Side-chain replacements in a nanobody against a Eubacteriales helix-turn-helix protein

A helical histidine, next in sequence to an arginine, marks the site studied here on a helix-turn-helix protein from Eubacteriales. The binder is a nanobody (VHH) of 114 residues. All structures and binding effects are computed rather than measured, and may be mistaken.

Target sequence: MQHRTGKWNERIRILRKQSKYSQKEVAGLLKISQRTYSDYETGRLRIPLERLILLARHYDCCMDYISGAGNVHKSFPQF

Starting binder: DVQLQESGGGLVQAGGSLRLSCAASGSVSSFNAIGWWRQAPGKEREFVARIVGNDIISLADSVKGRFTISIDSAENTLALQMNRLKPEDTAVYYCFAFRNYNYWGQGTQVTVSS

Structure prediction before any mutation:
Amino acid sequence: MQHRTGKWNERIRILRKQSKYSQKEVAGLLKISQRTYSDYETGRLRIPLERLILLARHYDCCMDYISGAGNVHKSFPQF
Amino acid sequence: DVQLQESGGGLVQAGGSLRLSCAASGSVSSFNAIGWWRQAPGKEREFVARIVGNDIISLADSVKGRFTISIDSAENTLALQMNRLKPEDTAVYYCFAFRNYNYWGQGTQVTVSS
């Protein structure tokens, strides 16, 4: 479902705005260019899994939510 | 294993100033993000200030113009200079850092009396 609210690219944008980060700041967090990060949010580039996990961990958000597989925002699991 | 230790909290009169410091068990400049959050009694923890990539500074609107965040390379500490303090700034202030994981300090109490 390409139009479901909660695709990973839309989810990372939502979480960034909720945390009051600019795209430049999140690019800095990931040590990538702002253009690359912007392309993640638009879906032009696929985000590598390790970077999505870093964002989920940083935002304290479960992988189901940030990936778009689920609609419930839960904390990142502790092991 | 990252450890963060805050210092510099205390009691101050409204209008006064305090400087918080945060020491890290590694280089404070090695973190992708480092900053300060605070939690007042009965409230959720809230963002105060951060530095991303050692050069991108952000402050919460409620503290802009009054607080300054910086890295002291000589002391290897993160600092928060708090000026023109208000009773509303009363909270436990937590040092926060990110490098693969989120790390939190134990917190330092700041109390601003009217």

Residues are numbered sequentially along each chain, not by an antibody scheme. In the starting model, the binder's CDR3 lies against target L54, R57 and H58, its CDR1 meets L29, and its CDR2 covers the stretch from K20 to L29. Each design is compared with the baseline, the best sequence up to that point.

Design 1. F98T and N100H alter CDR3, where F98 rests against target L54 and H58, and N100 touches L54 and hydrogen-bonds through its backbone to R57. The pair is predicted to weaken binding greatly. No reliable binding mode emerges, so new contacts cannot be assigned. Loss of the aromatic ring is a plausible cause, but the replacements are not separated here.

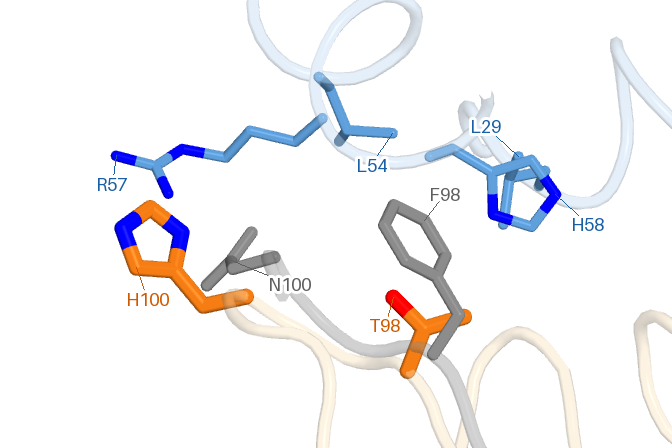
Binder replacements F98T and N100H near target L29, L54, R57 and H58, with old side chains in gray, new ones in orange and target residues in blue. These views use one predicted model apiece and draw its polar contacts as dashes; the description keeps to bonds found in a majority of the models.

Design 2. N100Y alone replaces the asparagine that contacts target L54 and R57. In summary, the predicted change is about neutral, and the baseline stands. Y100 keeps the backbone hydrogen bond to R57, which needs no particular side chain, but does not pack against L54.

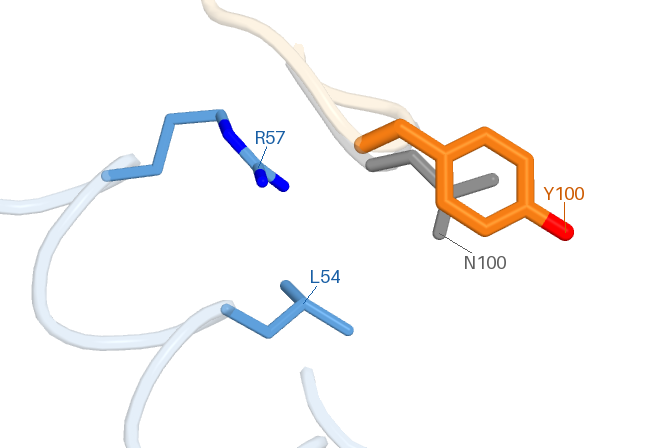
N100Y beside target L54 and R57.

Design 3. F98Q puts a polar amide in place of the ring lying on target L54 and H58. This variant is predicted to be a far weaker binder than the baseline. Again the model cannot place the binder with confidence. Together with design 1, this suggests that the leucine and histidine need a large nonpolar partner, which neither glutamine nor threonine provides.

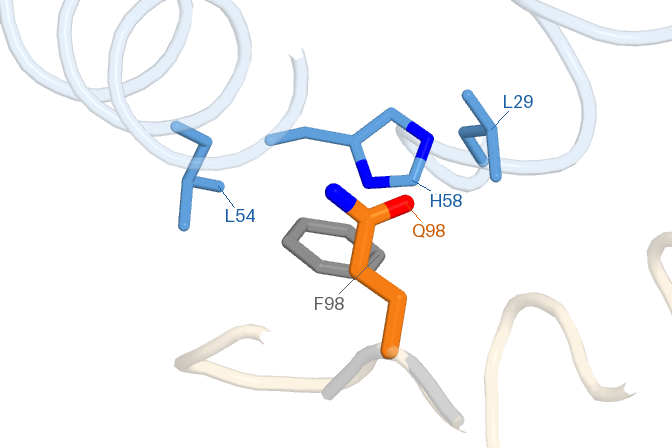
F98Q, overlaid on the earlier design's pose, with target L29, L54 and H58.

Design 4. N32W and A33V enlarge neighboring CDR1 residues. N32 contacts target L29 and hydrogen-bonds to its backbone, while A33 only grazes it. The pair improves predicted binding and becomes the baseline. W32 reaches target L54, which binder N100 no longer touches, and V33 settles against L29. Nonpolar cover for these leucines probably outweighs the lost hydrogen bond, although neither replacement can be credited alone.

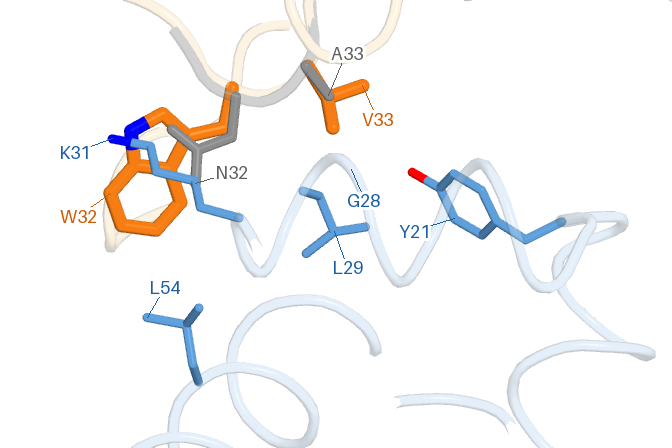
N32W and A33V with target Y21, G28, L29, K31 and L54.

Design 5. N100V and N102S return to CDR3. N100 makes its backbone bond to target R57, while N102 hydrogen-bonds to the backbones of R57 and H58 and also bonds to and packs against the histidine itself. The predicted result is a large setback. V100 leans on R57 without the hydrogen bond, and S102 scarcely reaches R57 or H58. Serine is likely too short to reproduce the asparagine's network, though valine may share the blame.

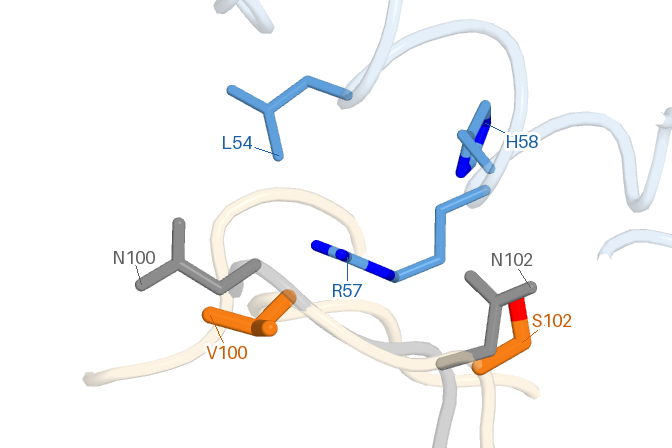
N100V and N102S near target L54, R57 and H58.

Design 6. V52N and I56N introduce amides into CDR2, where V52 lies on target E25, G28 and L29, and I56 on K24 and E25. The variant is expected to bind much more weakly than the baseline. N52 retains only E25, and N56 just brushes K24. Although lysine and glutamate carry charged tips, their hydrocarbon stems may offer a surface better suited to aliphatic partners.

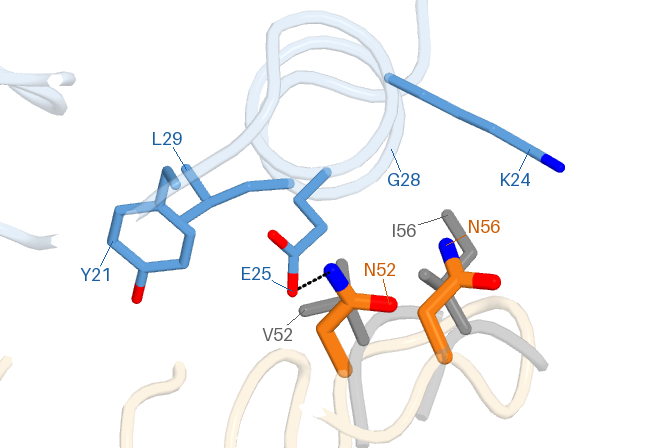
V52N and I56N with target Y21, K24, E25, G28 and L29.

Design 7. Y101L removes a CDR3 ring that lies against target R57. The replacement weakens predicted binding. L101 still contacts R57, and binder V33 gains contact with H58, so the contacts alone do not explain the decline. An aromatic face may suit arginine's flat, charged group better than leucine does.

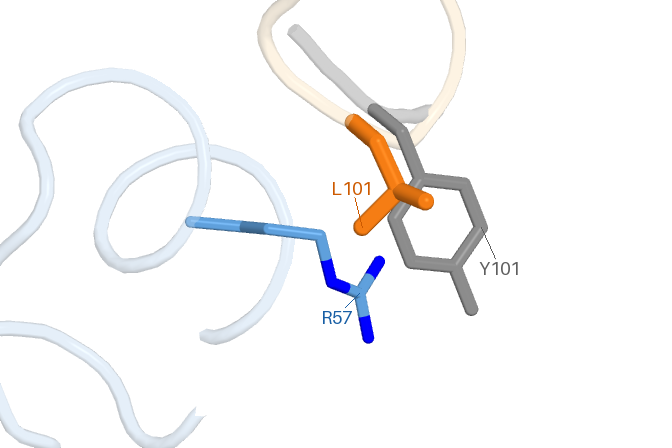
Y101L beside target R57.

Design 8. V52N is combined with F96K, replacing the valine on target E25, G28 and L29 and a CDR3 phenylalanine on H58. Overall, the model indicates a large setback. N52 hydrogen-bonds to the E25 backbone but gives up the valine's packing, and K96 hardly meets H58. Both the lost nonpolar contact and a positive charge near the histidine could contribute.

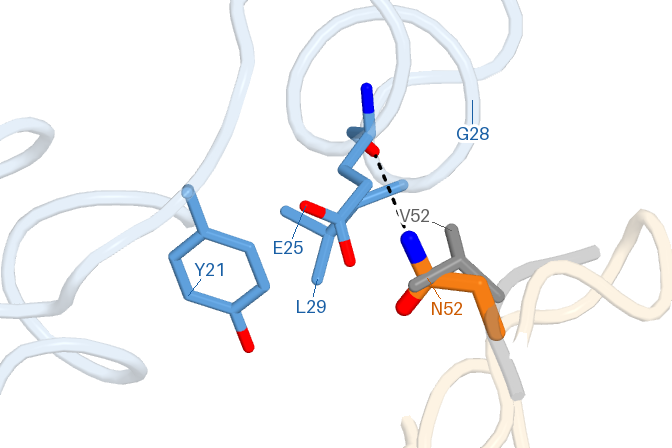
V52N with target Y21, E25, G28 and L29.

Design 9. W32Q and V33Y replace the CDR1 residues resting on target L54 and L29, respectively. This variant is predicted to be a weaker binder than the baseline. Q32 contacts L29 and K31, Y33 spans Y21, L29 and H58, and binder N100 regains L54. The wider reach does not help, perhaps because tryptophan covers L54 better or because tyrosine crowds the interface.

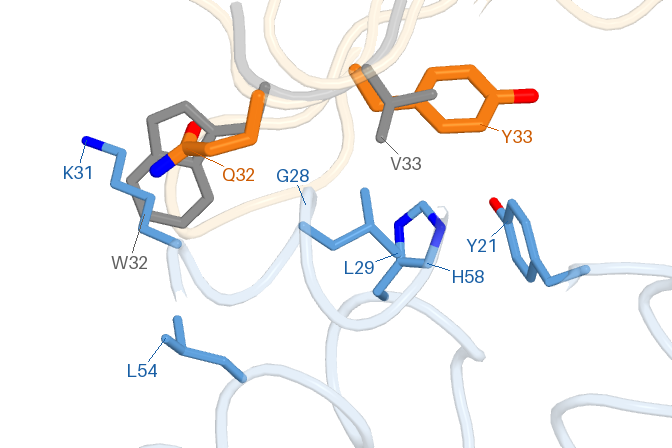
W32Q and V33Y with target Y21, G28, L29, K31, L54 and H58.

Design 10. N100Y recurs, now with W32 and V33 present and with N100 contributing only its backbone bond to target R57. The replacement improves predicted binding and is carried forward. Y100 keeps the same bond, so the contacts give no direct explanation. Unlike in design 2, there is no contact between position 100 and L54 to lose, which may account for the different outcome.

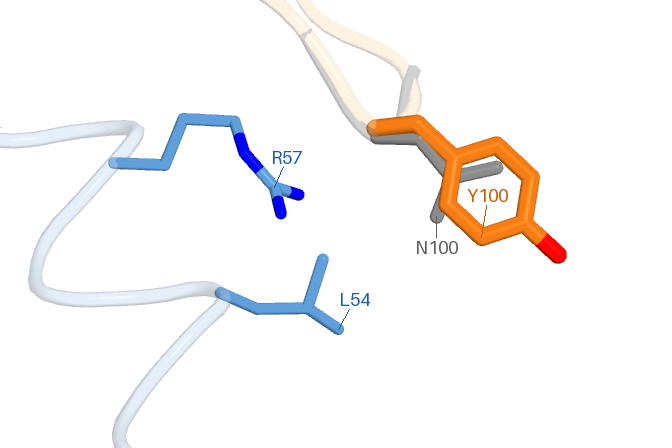
N100Y near target L54 and R57.

Design 11. F96L shrinks the side chain that packs against target H58. The predicted effect is an improvement, and L96 joins the baseline. The leucine makes only marginal contact with H58, but binder V33 now packs there, and binder R50 adds a hydrogen bond to the backbone of target S19. A smaller nonpolar residue may let the surrounding surfaces fit more closely.

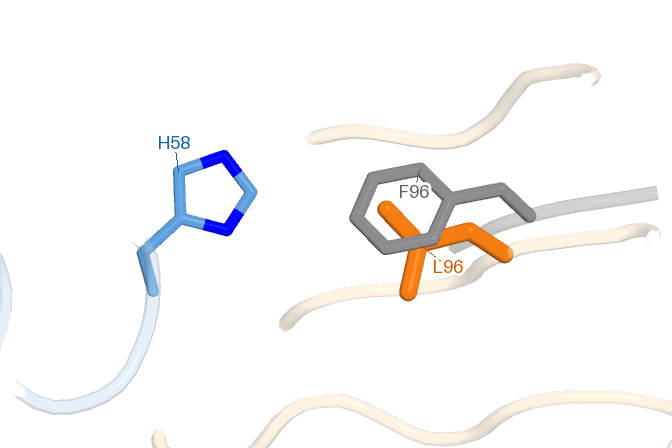
F96L beside target H58.

Design 12. I56S shortens the CDR2 residue lying across target K24 and E25. The variant is computed to bind more weakly than the baseline. S56 has only a glancing contact with E25, and binder V52 loses G28. Isoleucine's bulk appears to cover the charged residues' stems and help seat the loop.

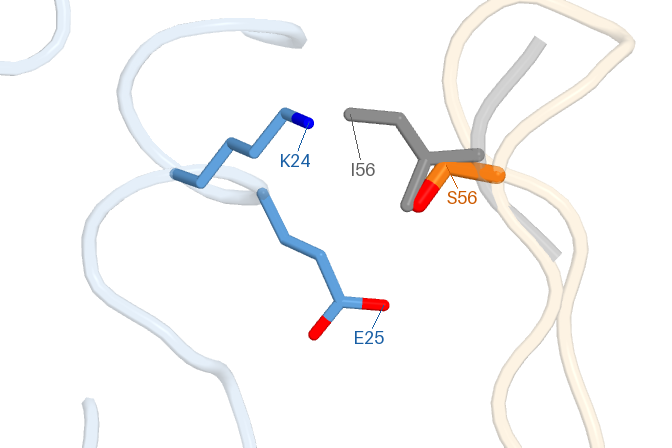
I56S with target K24 and E25.

Design 13. I56L exchanges the same isoleucine, on target K24 and E25, for its isomer. This has essentially no effect on predicted binding, and I56 is retained. L56 packs on the same residues, suggesting that size and nonpolar character matter more here than branching.

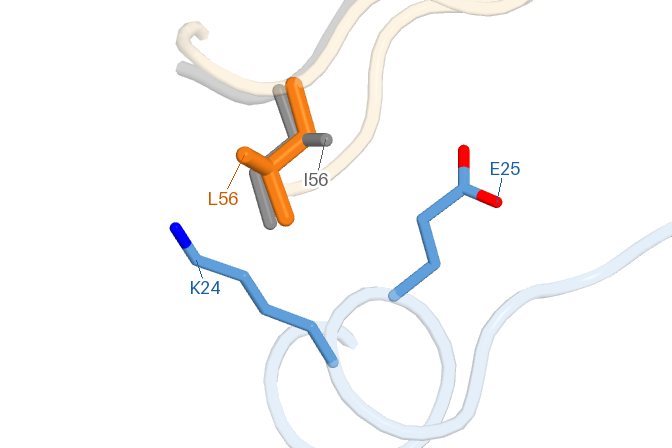
I56L with target K24 and E25.

Design 14. R50S and N102T alter opposite sides of the interface. R50 forms a salt bridge with target E25, lies against Y21 and hydrogen-bonds to the S19 and K20 backbones, while N102 holds R57 and H58. The prediction is a severe setback. No dependable complex is obtained. Shorter hydroxyl side chains probably cannot sustain these polar networks, but the cost of each is unresolved.

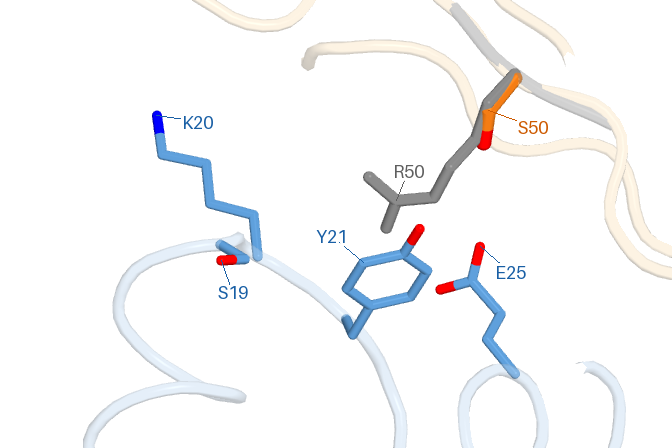
R50S, overlaid on the earlier design's pose, with target S19, K20, Y21 and E25.

Design 15. I56D and Y101N replace the isoleucine on target K24 and E25 and the tyrosine on R57, which in this baseline also touches F79. The variant is predicted to be a far weaker binder. Both new residues make only faint contact. Binder W32 also loses target K31, F98 loses L54, and Y100 loses its bond to R57. Reduced packing seems to loosen the wider interface, and aspartate may be repelled by E25.

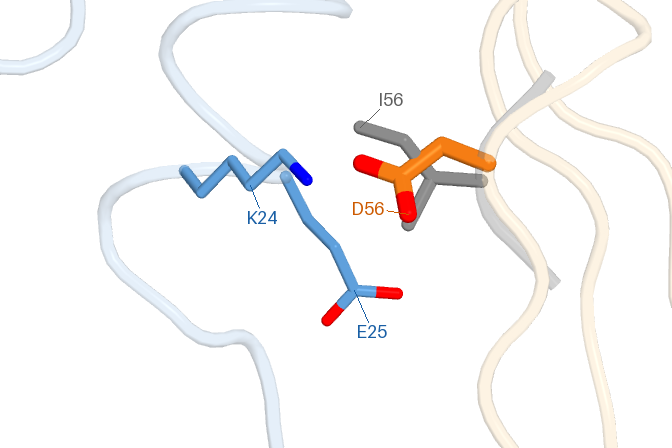
I56D with target K24 and E25.

Design 16. V52I and Y101W enlarge the valine on target E25, G28 and L29 and the tyrosine on R57 and F79. The pair improves predicted binding and is kept. I52 adds target Y21 and W101 adds F76, each preserving the earlier contacts. Both plausibly extend nonpolar packing, though their separate contributions are unknown.

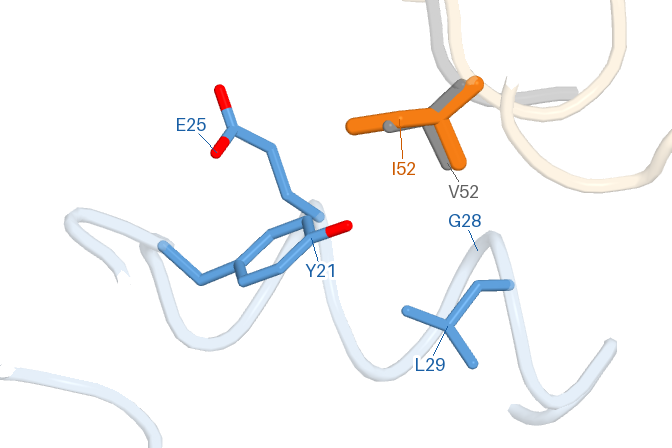
V52I with target Y21, E25, G28 and L29.

Design 16 is the best overall, carrying N32W, A33V, V52I, F96L, N100Y and Y101W. Its interface is modelled with confidence, and its predicted binding is far better than that of the starting nanobody.

Final binder: DVQLQESGGGLVQAGGSLRLSCAASGSVSSFWVIGWWRQAPGKEREFVARIIGNDIISLADSVKGRFTISIDSAENTLALQMNRLKPEDTAVYYCLAFRYWNYWGQGTQVTVSS

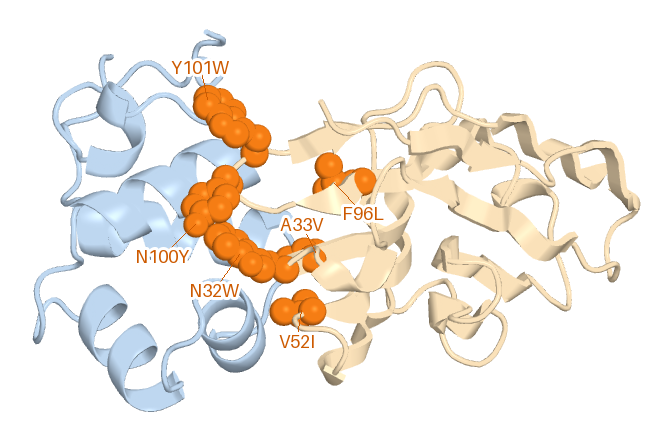
The whole final complex, with the target in pale blue, the binder in pale orange and the side chains that differ from the start as orange spheres.

For this target, the predictions favor broad nonpolar packing held between polar anchors. Binder R50 pairs with target E25 and the S19–K20 backbone, with S58 also bonding to E25, while N102 anchors R57 and H58. Designs that shorten R50 or N102 fare poorly, although always alongside another replacement.

The preferred packing comes from phenylalanine at binder position 98 against target L54 and H58, W32 with V33 over L54 and L29, and a large aromatic at 101 against R57, F76 and F79. The helix bearing target K24, E25 and L29 favors aliphatic partners: isoleucine at binder position 52 and isoleucine or leucine at 56. Leucine is preferred to phenylalanine at 96, and tyrosine helps at 100 once CDR1 carries W32 and V33. The predictions argue against small or polar substitutes at 52, 56, 98 and 101, even where the target residues opposite are charged.